Client: The target is a DUF2969 domain-containing protein from Lactobacillaceae.

Its sequence: MRKKNQNFDVDLVEGDKQIQVLVDKKPVGHIEQADRGFVGYFGQQAVINQAKNQDEALQAILASFNLYQ

The starting nanobody: EVQLLESGGGEVQPGGSLRLSCAASGFTISSYAMSWYRQAPGKQREWVSTILRSGNTLYAESVKGRFTISRDNAKNTLYLQMSSLRAEDTAVYYCATNLGPLIRLSPNGYDYWGQGTLVTVKP

Predicted structure:
Amino acid sequence: MRKKNQNFDVDLVEGDKQIQVLVDKKPVGHIEQADRGFVGYFGQQAVINQAKNQDEALQAILASFNLYQ
Amino acid sequence: EVQLLESGGGEVQPGGSLRLSCAASGFTISSYAMSWYRQAPGKQREWVSTILRSGNTLYAESVKGRFTISRDNAKNTLYLQMSSLRAEDTAVYYCATNLGPLIRLSPNGYDYWGQGTLVTVKP
């Protein structure tokens, strides 16, 4: 994980049923609660299906964003 | 008038623990996401932790497993329980909010900040 690529700005928007994830003010994905944990989406792709908490889902989304760069 | 007032900072030995408090007035703390930031001397302010309106929590990688954010809605107070403290945790700690659904995890400013409380981890 390169230090220069980790200086992006992350924002979250907490909604009723999901948390939208933005990087440098652009939507990159979202987090939803499901029956067996949290689901993290990078774009429309679920990149983690059973995160134990929202933080784990967020990190999976950011890891996917970082690989796409 | 919205105010955030931090307290609980002080000097502590490595491996020690402290609990920071952020007393909020002028709004209901459980209605909004609340965050902790810290700024070490000569460094940029960095995000530490957020408690969401839902009660779910997020942590910077550098503090996971050592710090716990919480709130007491009856006292309208945000907390940061810090344990296993290290020299690199020395900083002024701030609580912050935007009074809205937007949560910033970057060093960019929020609309509302406390005055800060100093934590010093001594050798």

Consultant: Every structure and effect described here rests on a computed prediction of the interface, not on measurement.

Client: Numbering sequentially along each chain, the first trial puts alanine in place of the binder's Leu105. This CDR3 leucine touches target Val10 and Leu12 and shares a backbone hydrogen bond with Val10. What happens?

Consultant: Predicted affinity falls, and the starting design stays the baseline. The variant has no reliable placement on the target. Alanine is probably too short to cover those two hydrophobic residues.

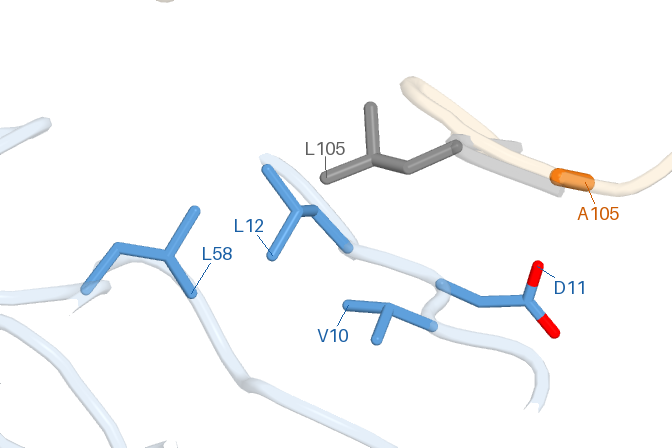
Alanine in place of Leu105, overlaid on the earlier pose near target Val10 and Leu12, with the old side chain gray, the new one orange and target residues blue. The close-ups each come from a single predicted structure, whose polar contacts are dashed; the text follows the consensus of the predictions, so the two can differ.

Client: What about arginine in place of the binder's Leu58, in CDR2? The leucine rests against Gln54 and Asp55 on a target helix.

Consultant: Predicted binding is greatly reduced, and the complex is uncertain. Despite the nearby aspartate, a long, charged side chain may fit poorly here.

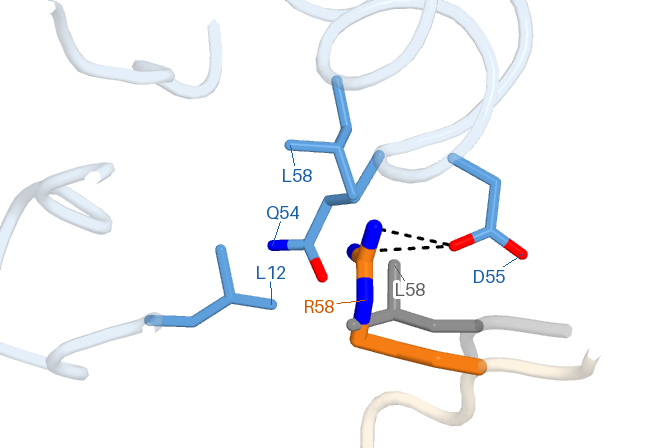
Arginine in place of binder Leu58, near target Leu12, Gln54, Asp55 and Leu58.

Client: And phenylalanine in place of Ile103? This CDR3 residue lies against target Leu12, and their backbones are hydrogen-bonded.

Consultant: The mutation is computed to be strongly unfavorable. No dependable pose emerges, but the paired backbones may leave little room for a ring.

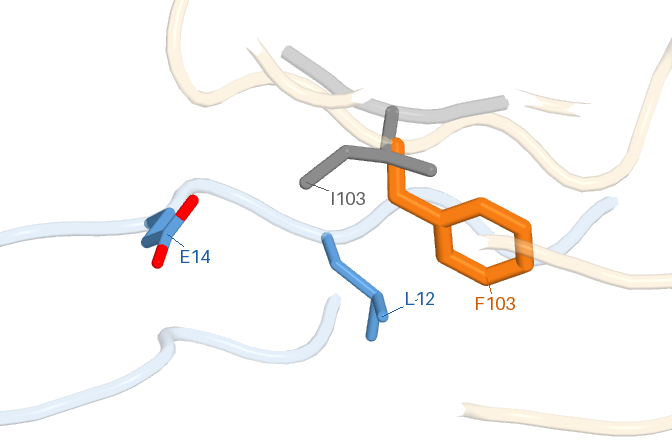
Phenylalanine in place of Ile103, overlaid on the earlier pose near target Leu12 and Glu14.

Client: Next is aspartate in place of Ser106, a CDR3 residue touching target Asp9.

Consultant: Predicted binding is reduced, and the new contacts are unclear. Repulsion is a plausible cause, since the mutation brings one negative charge near another.

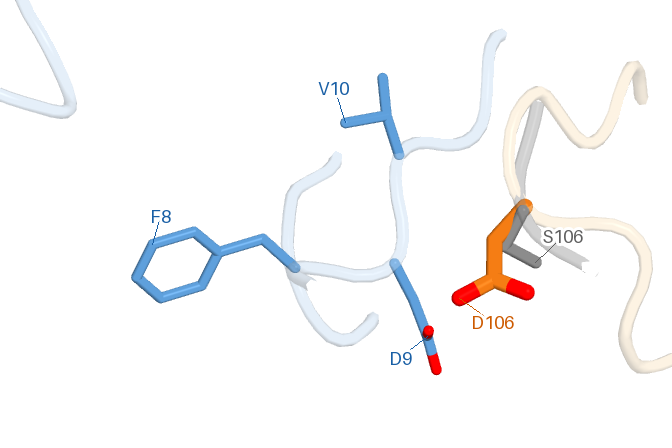
Aspartate in place of Ser106, near target Phe8, Asp9 and Val10.

Client: How does tryptophan in place of Pro101 fare? The proline, also in CDR3, touches target Val13 and bonds backbone to backbone with Glu14.

Consultant: Predicted affinity falls, with no trustworthy pose. Losing proline's rigidity may loosen the loop, or the large ring may crowd the target strand.

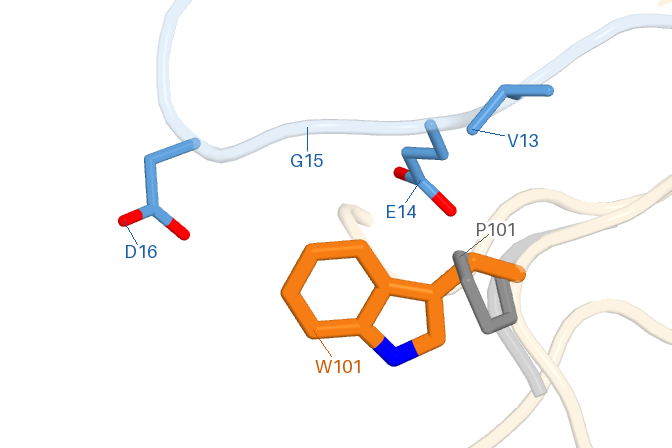
Tryptophan in place of Pro101, near target Val13, Glu14, Gly15 and Asp16.

Client: What about asparagine in place of binder Leu58, which meets target Gln54 and Asp55?

Consultant: Predicted binding is essentially unchanged, so leucine stays. Asparagine hydrogen-bonds to both residues, while binder Asn56 loses its hydrogen bond to target Gln54 and gains contact with target Phe38. These gains and losses may cancel, especially as polar groups must give up bonds to water to pair with each other.

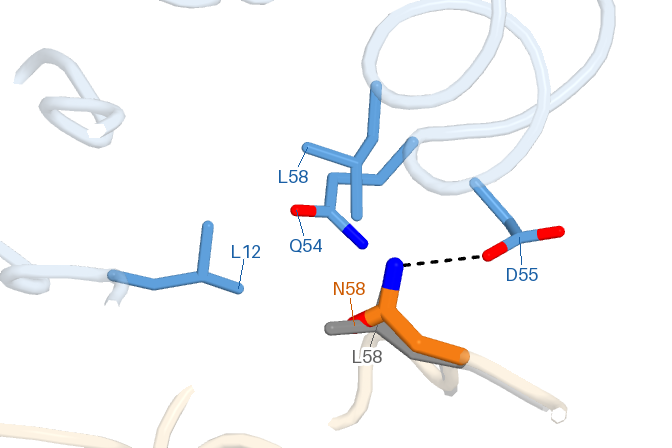
Asparagine in place of binder Leu58, near target Gln54 and Asp55.

Client: And arginine in place of Tyr59, a CDR2 residue that only grazes target Asp55?

Consultant: Predicted affinity holds about level, and the mutation is not kept. Arg59 lies against Asp55 and forms a salt bridge with it, but the binder's framework residue Lys64 loses its own bridge to that aspartate. One charge pair seems simply to replace another.

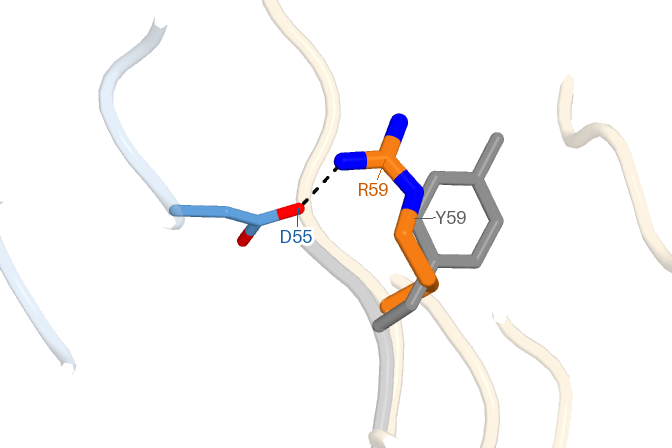
Arginine in place of Tyr59, near target Asp55.

Client: What does tryptophan in place of Ile103 do, where the binder touches target Leu12 and pairs with its backbone?

Consultant: It is computed to be unfavorable, and the binder's position is left in doubt. Crowding is again plausible, although the smaller phenylalanine fares worse, so size cannot be the whole explanation.

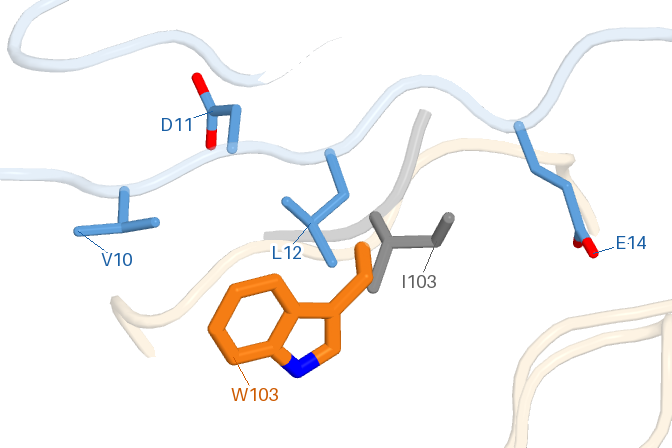
Tryptophan in place of Ile103, near target Val10, Asp11, Leu12 and Glu14.

Client: Now aspartate in place of Leu105, the binder's contact with target Val10 and Leu12.

Consultant: Predicted affinity falls sharply, without a credible bound arrangement. Alanine presumably just removes hydrophobic contact, whereas aspartate would also press a charge against a nonpolar surface.

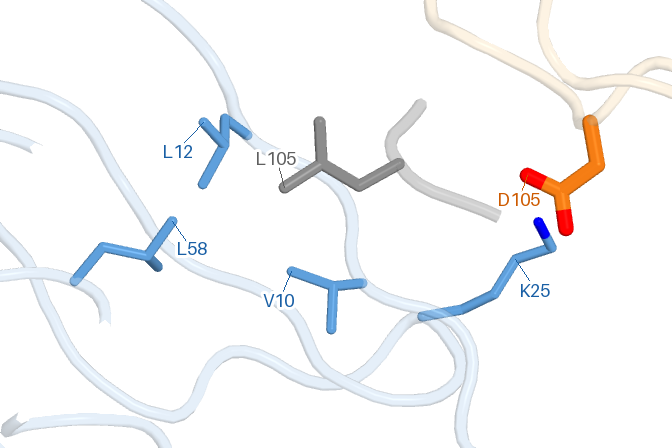
Aspartate in place of Leu105, overlaid on the earlier pose near target Val10 and Leu12.

Client: How about tyrosine in place of binder Leu58, beside target Gln54 and Asp55?

Consultant: Predicted binding is greatly improved, and this becomes the baseline. Tyr58 keeps both contacts, hydrogen-bonds to Gln54, and reaches the target's Leu12 and Leu58. Binder Leu52 now touches target Ile19, and binder Tyr59 gains a backbone hydrogen bond with Asp55, though binder Asn56 loses its bond to Gln54. The ring probably fills space between the target's strand and helix, offering both nonpolar surface and a polar tip.

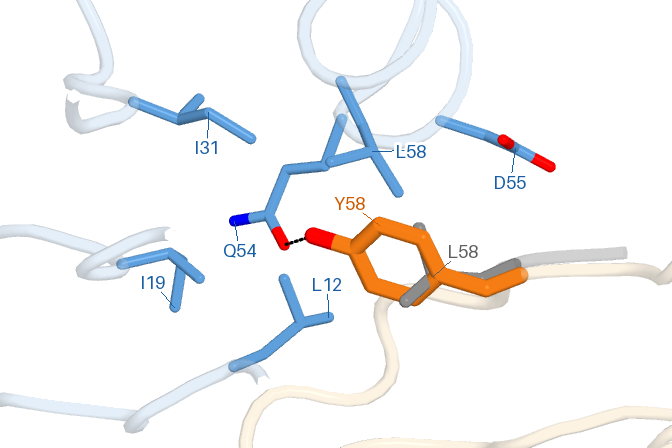
Tyrosine in place of binder Leu58, near target Leu12, Ile19, Gln54, Asp55 and Leu58.

Client: Then serine in place of that Tyr58, which spans target Leu12 and the helix?

Consultant: That is computed to be strongly unfavorable, and no pose can be trusted. Serine retains a hydroxyl, so the loss suggests that the ring's reach and surface matter.

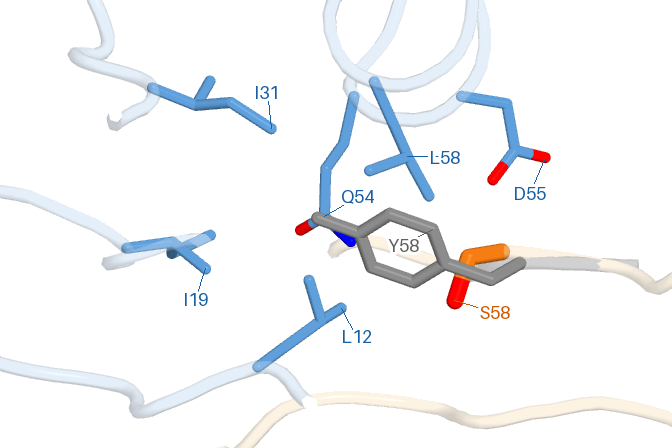
Serine in place of Tyr58, near target Leu12, Gln54, Asp55 and Leu58.

Client: What happens with histidine in place of binder Ser106, next to target Asp9?

Consultant: Predicted affinity rises, and His106 joins Tyr58 in the baseline. It still touches Asp9 and adds a hydrogen bond to target Asp11, while binder Leu105 renews its contact with target Leu12. Histidine likely suits this acidic patch because it reaches farther than serine and can donate a hydrogen bond without bringing aspartate's negative charge.

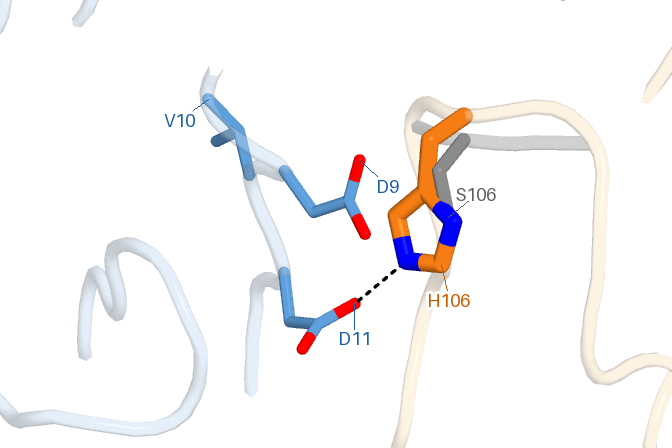
Histidine in place of Ser106, near target Asp9, Val10 and Asp11.

Client: On this baseline, what about arginine in place of Tyr59? The binder's tyrosine now has a backbone hydrogen bond with target Asp55.

Consultant: Predicted binding is reduced. Arg59 again takes over the Asp55 salt bridge from binder Lys64, but this time the backbone bond is lost too. That extra cost may explain why a previously neutral mutation turns unfavorable.

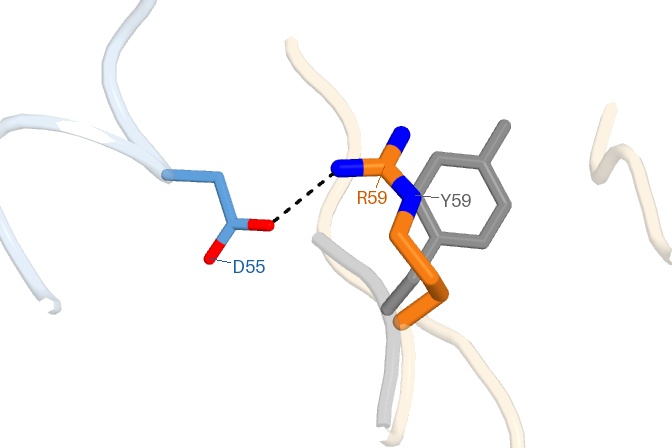
Arginine in place of Tyr59, beside target Asp55.

Client: And tryptophan in place of Ile103 on this baseline, with the isoleucine still paired with target Leu12?

Consultant: Predicted affinity falls steeply, and the binding geometry is unresolved. The mutations carried forward apparently do nothing to make room for a ring here.

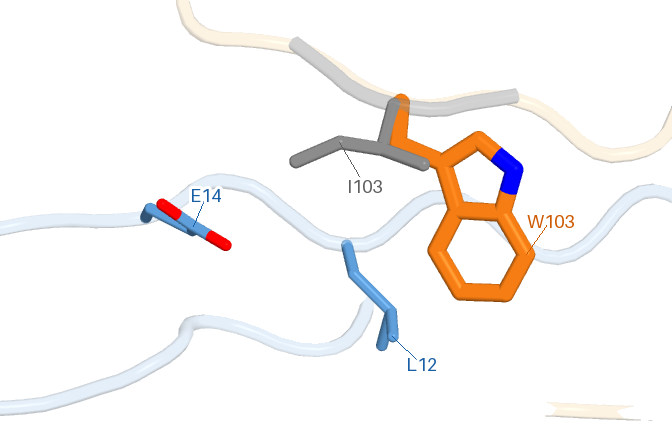
Tryptophan in place of Ile103, near target Leu12 and Glu14.

Client: Next is asparagine in place of Arg53, in CDR2. In the baseline, the arginine has a backbone hydrogen bond with target Glu14 and a salt bridge with Asp16.

Consultant: Predicted binding is greatly reduced, with no clear picture of the new contacts. A short, neutral side chain cannot keep the salt bridge, which is the likeliest cause.

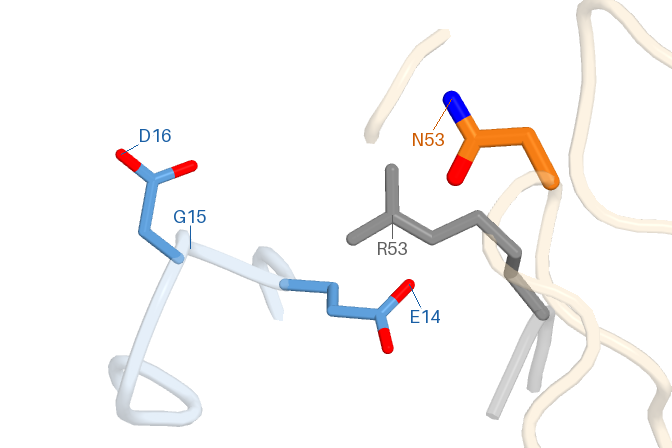
Asparagine in place of Arg53, near target Glu14, Gly15 and Asp16.

Client: What about valine in place of binder Ile103, against target Leu12?

Consultant: It is computed to be favorable and enters the baseline. Val103 keeps the same backbone bond and contact with Leu12, so the contacts do not explain the gain. Valine shares isoleucine's strand-friendly branching and may fit more easily with one carbon fewer.

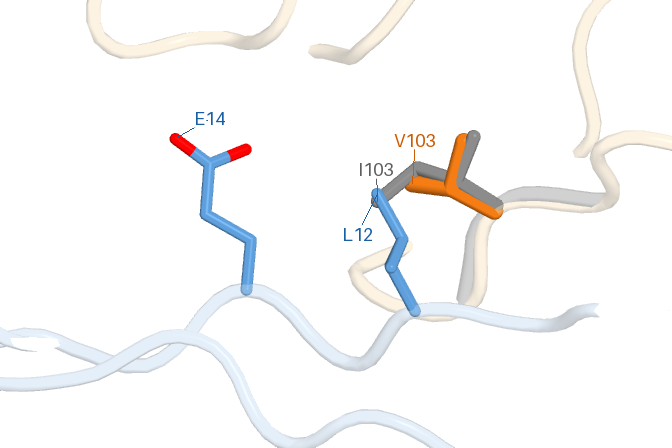
Valine in place of Ile103, near target Leu12 and Glu14.

Client: And threonine in place of binder Tyr58, which touches target Leu12, Gln54, Asp55 and Leu58 and hydrogen-bonds to Gln54?

Consultant: Predicted affinity falls sharply, so tyrosine stays. Threonine reaches only Asp55, with which it forms a hydrogen bond. Binder Asn56 regains its bond to Gln54, but binder Leu52 loses target Ile19, and binder Ser54 and Tyr59 lose hydrogen bonds to target Glu14 and Asp55, respectively. The ring seems to help seat much of CDR2.

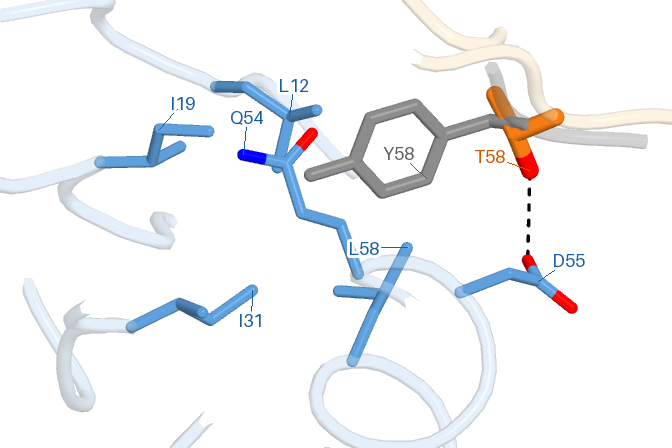
Threonine in place of Tyr58, near target Leu12, Ile19, Gln54, Asp55 and Leu58.

Client: Which design comes out best overall?

Consultant: The one carrying Tyr58, Val103 and His106. Its predicted binding is greatly improved over the start, and its interface is modelled with confidence.

Its sequence: EVQLLESGGGEVQPGGSLRLSCAASGFTISSYAMSWYRQAPGKQREWVSTILRSGNTYYAESVKGRFTISRDNAKNTLYLQMSSLRAEDTAVYYCATNLGPLVRLHPNGYDYWGQGTLVTVKP

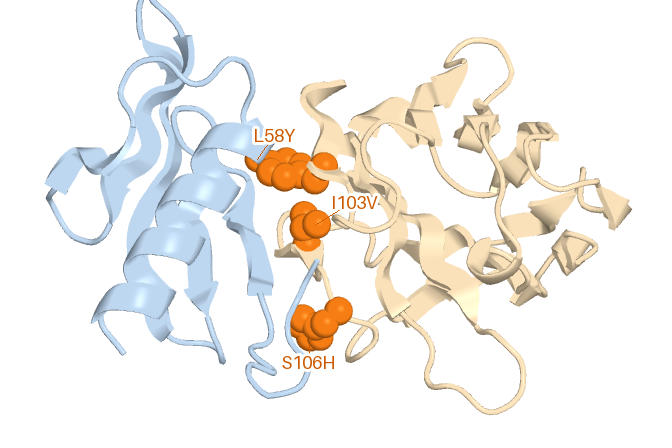
The whole final complex, with the target pale blue, the binder pale orange and the side chains that differ from the start as orange spheres.

Client: So what does this target want from a binder?

Consultant: The predictions favor a CDR3 that pairs with the target's strand, the backbones of binder residues 101, 103 and 105 bonding to Glu14, Leu12 and Val10. Along it they prefer proline to tryptophan at 101, a compact branched hydrophobic residue at 103, and leucine's nonpolar bulk at 105. The largest gain comes in CDR2, from a tyrosine at 58 that spans the target's strand and helix.

Around that core, they favor partners for the target's acidic residues: binder Arg53 for Asp16, Lys64 for Asp55, and His106 for Asp9 and Asp11. Binder Arg104 also forms a salt bridge with Asp11, though no trial tests it.

On the binder, they argue against aromatic rings at 103, alanine at 105, aspartate at 105 or 106, and losing the arginine at 53. They also disfavor arginine or a small hydroxyl side chain at 58, and an arginine at 59 that merely displaces Lys64's salt bridge.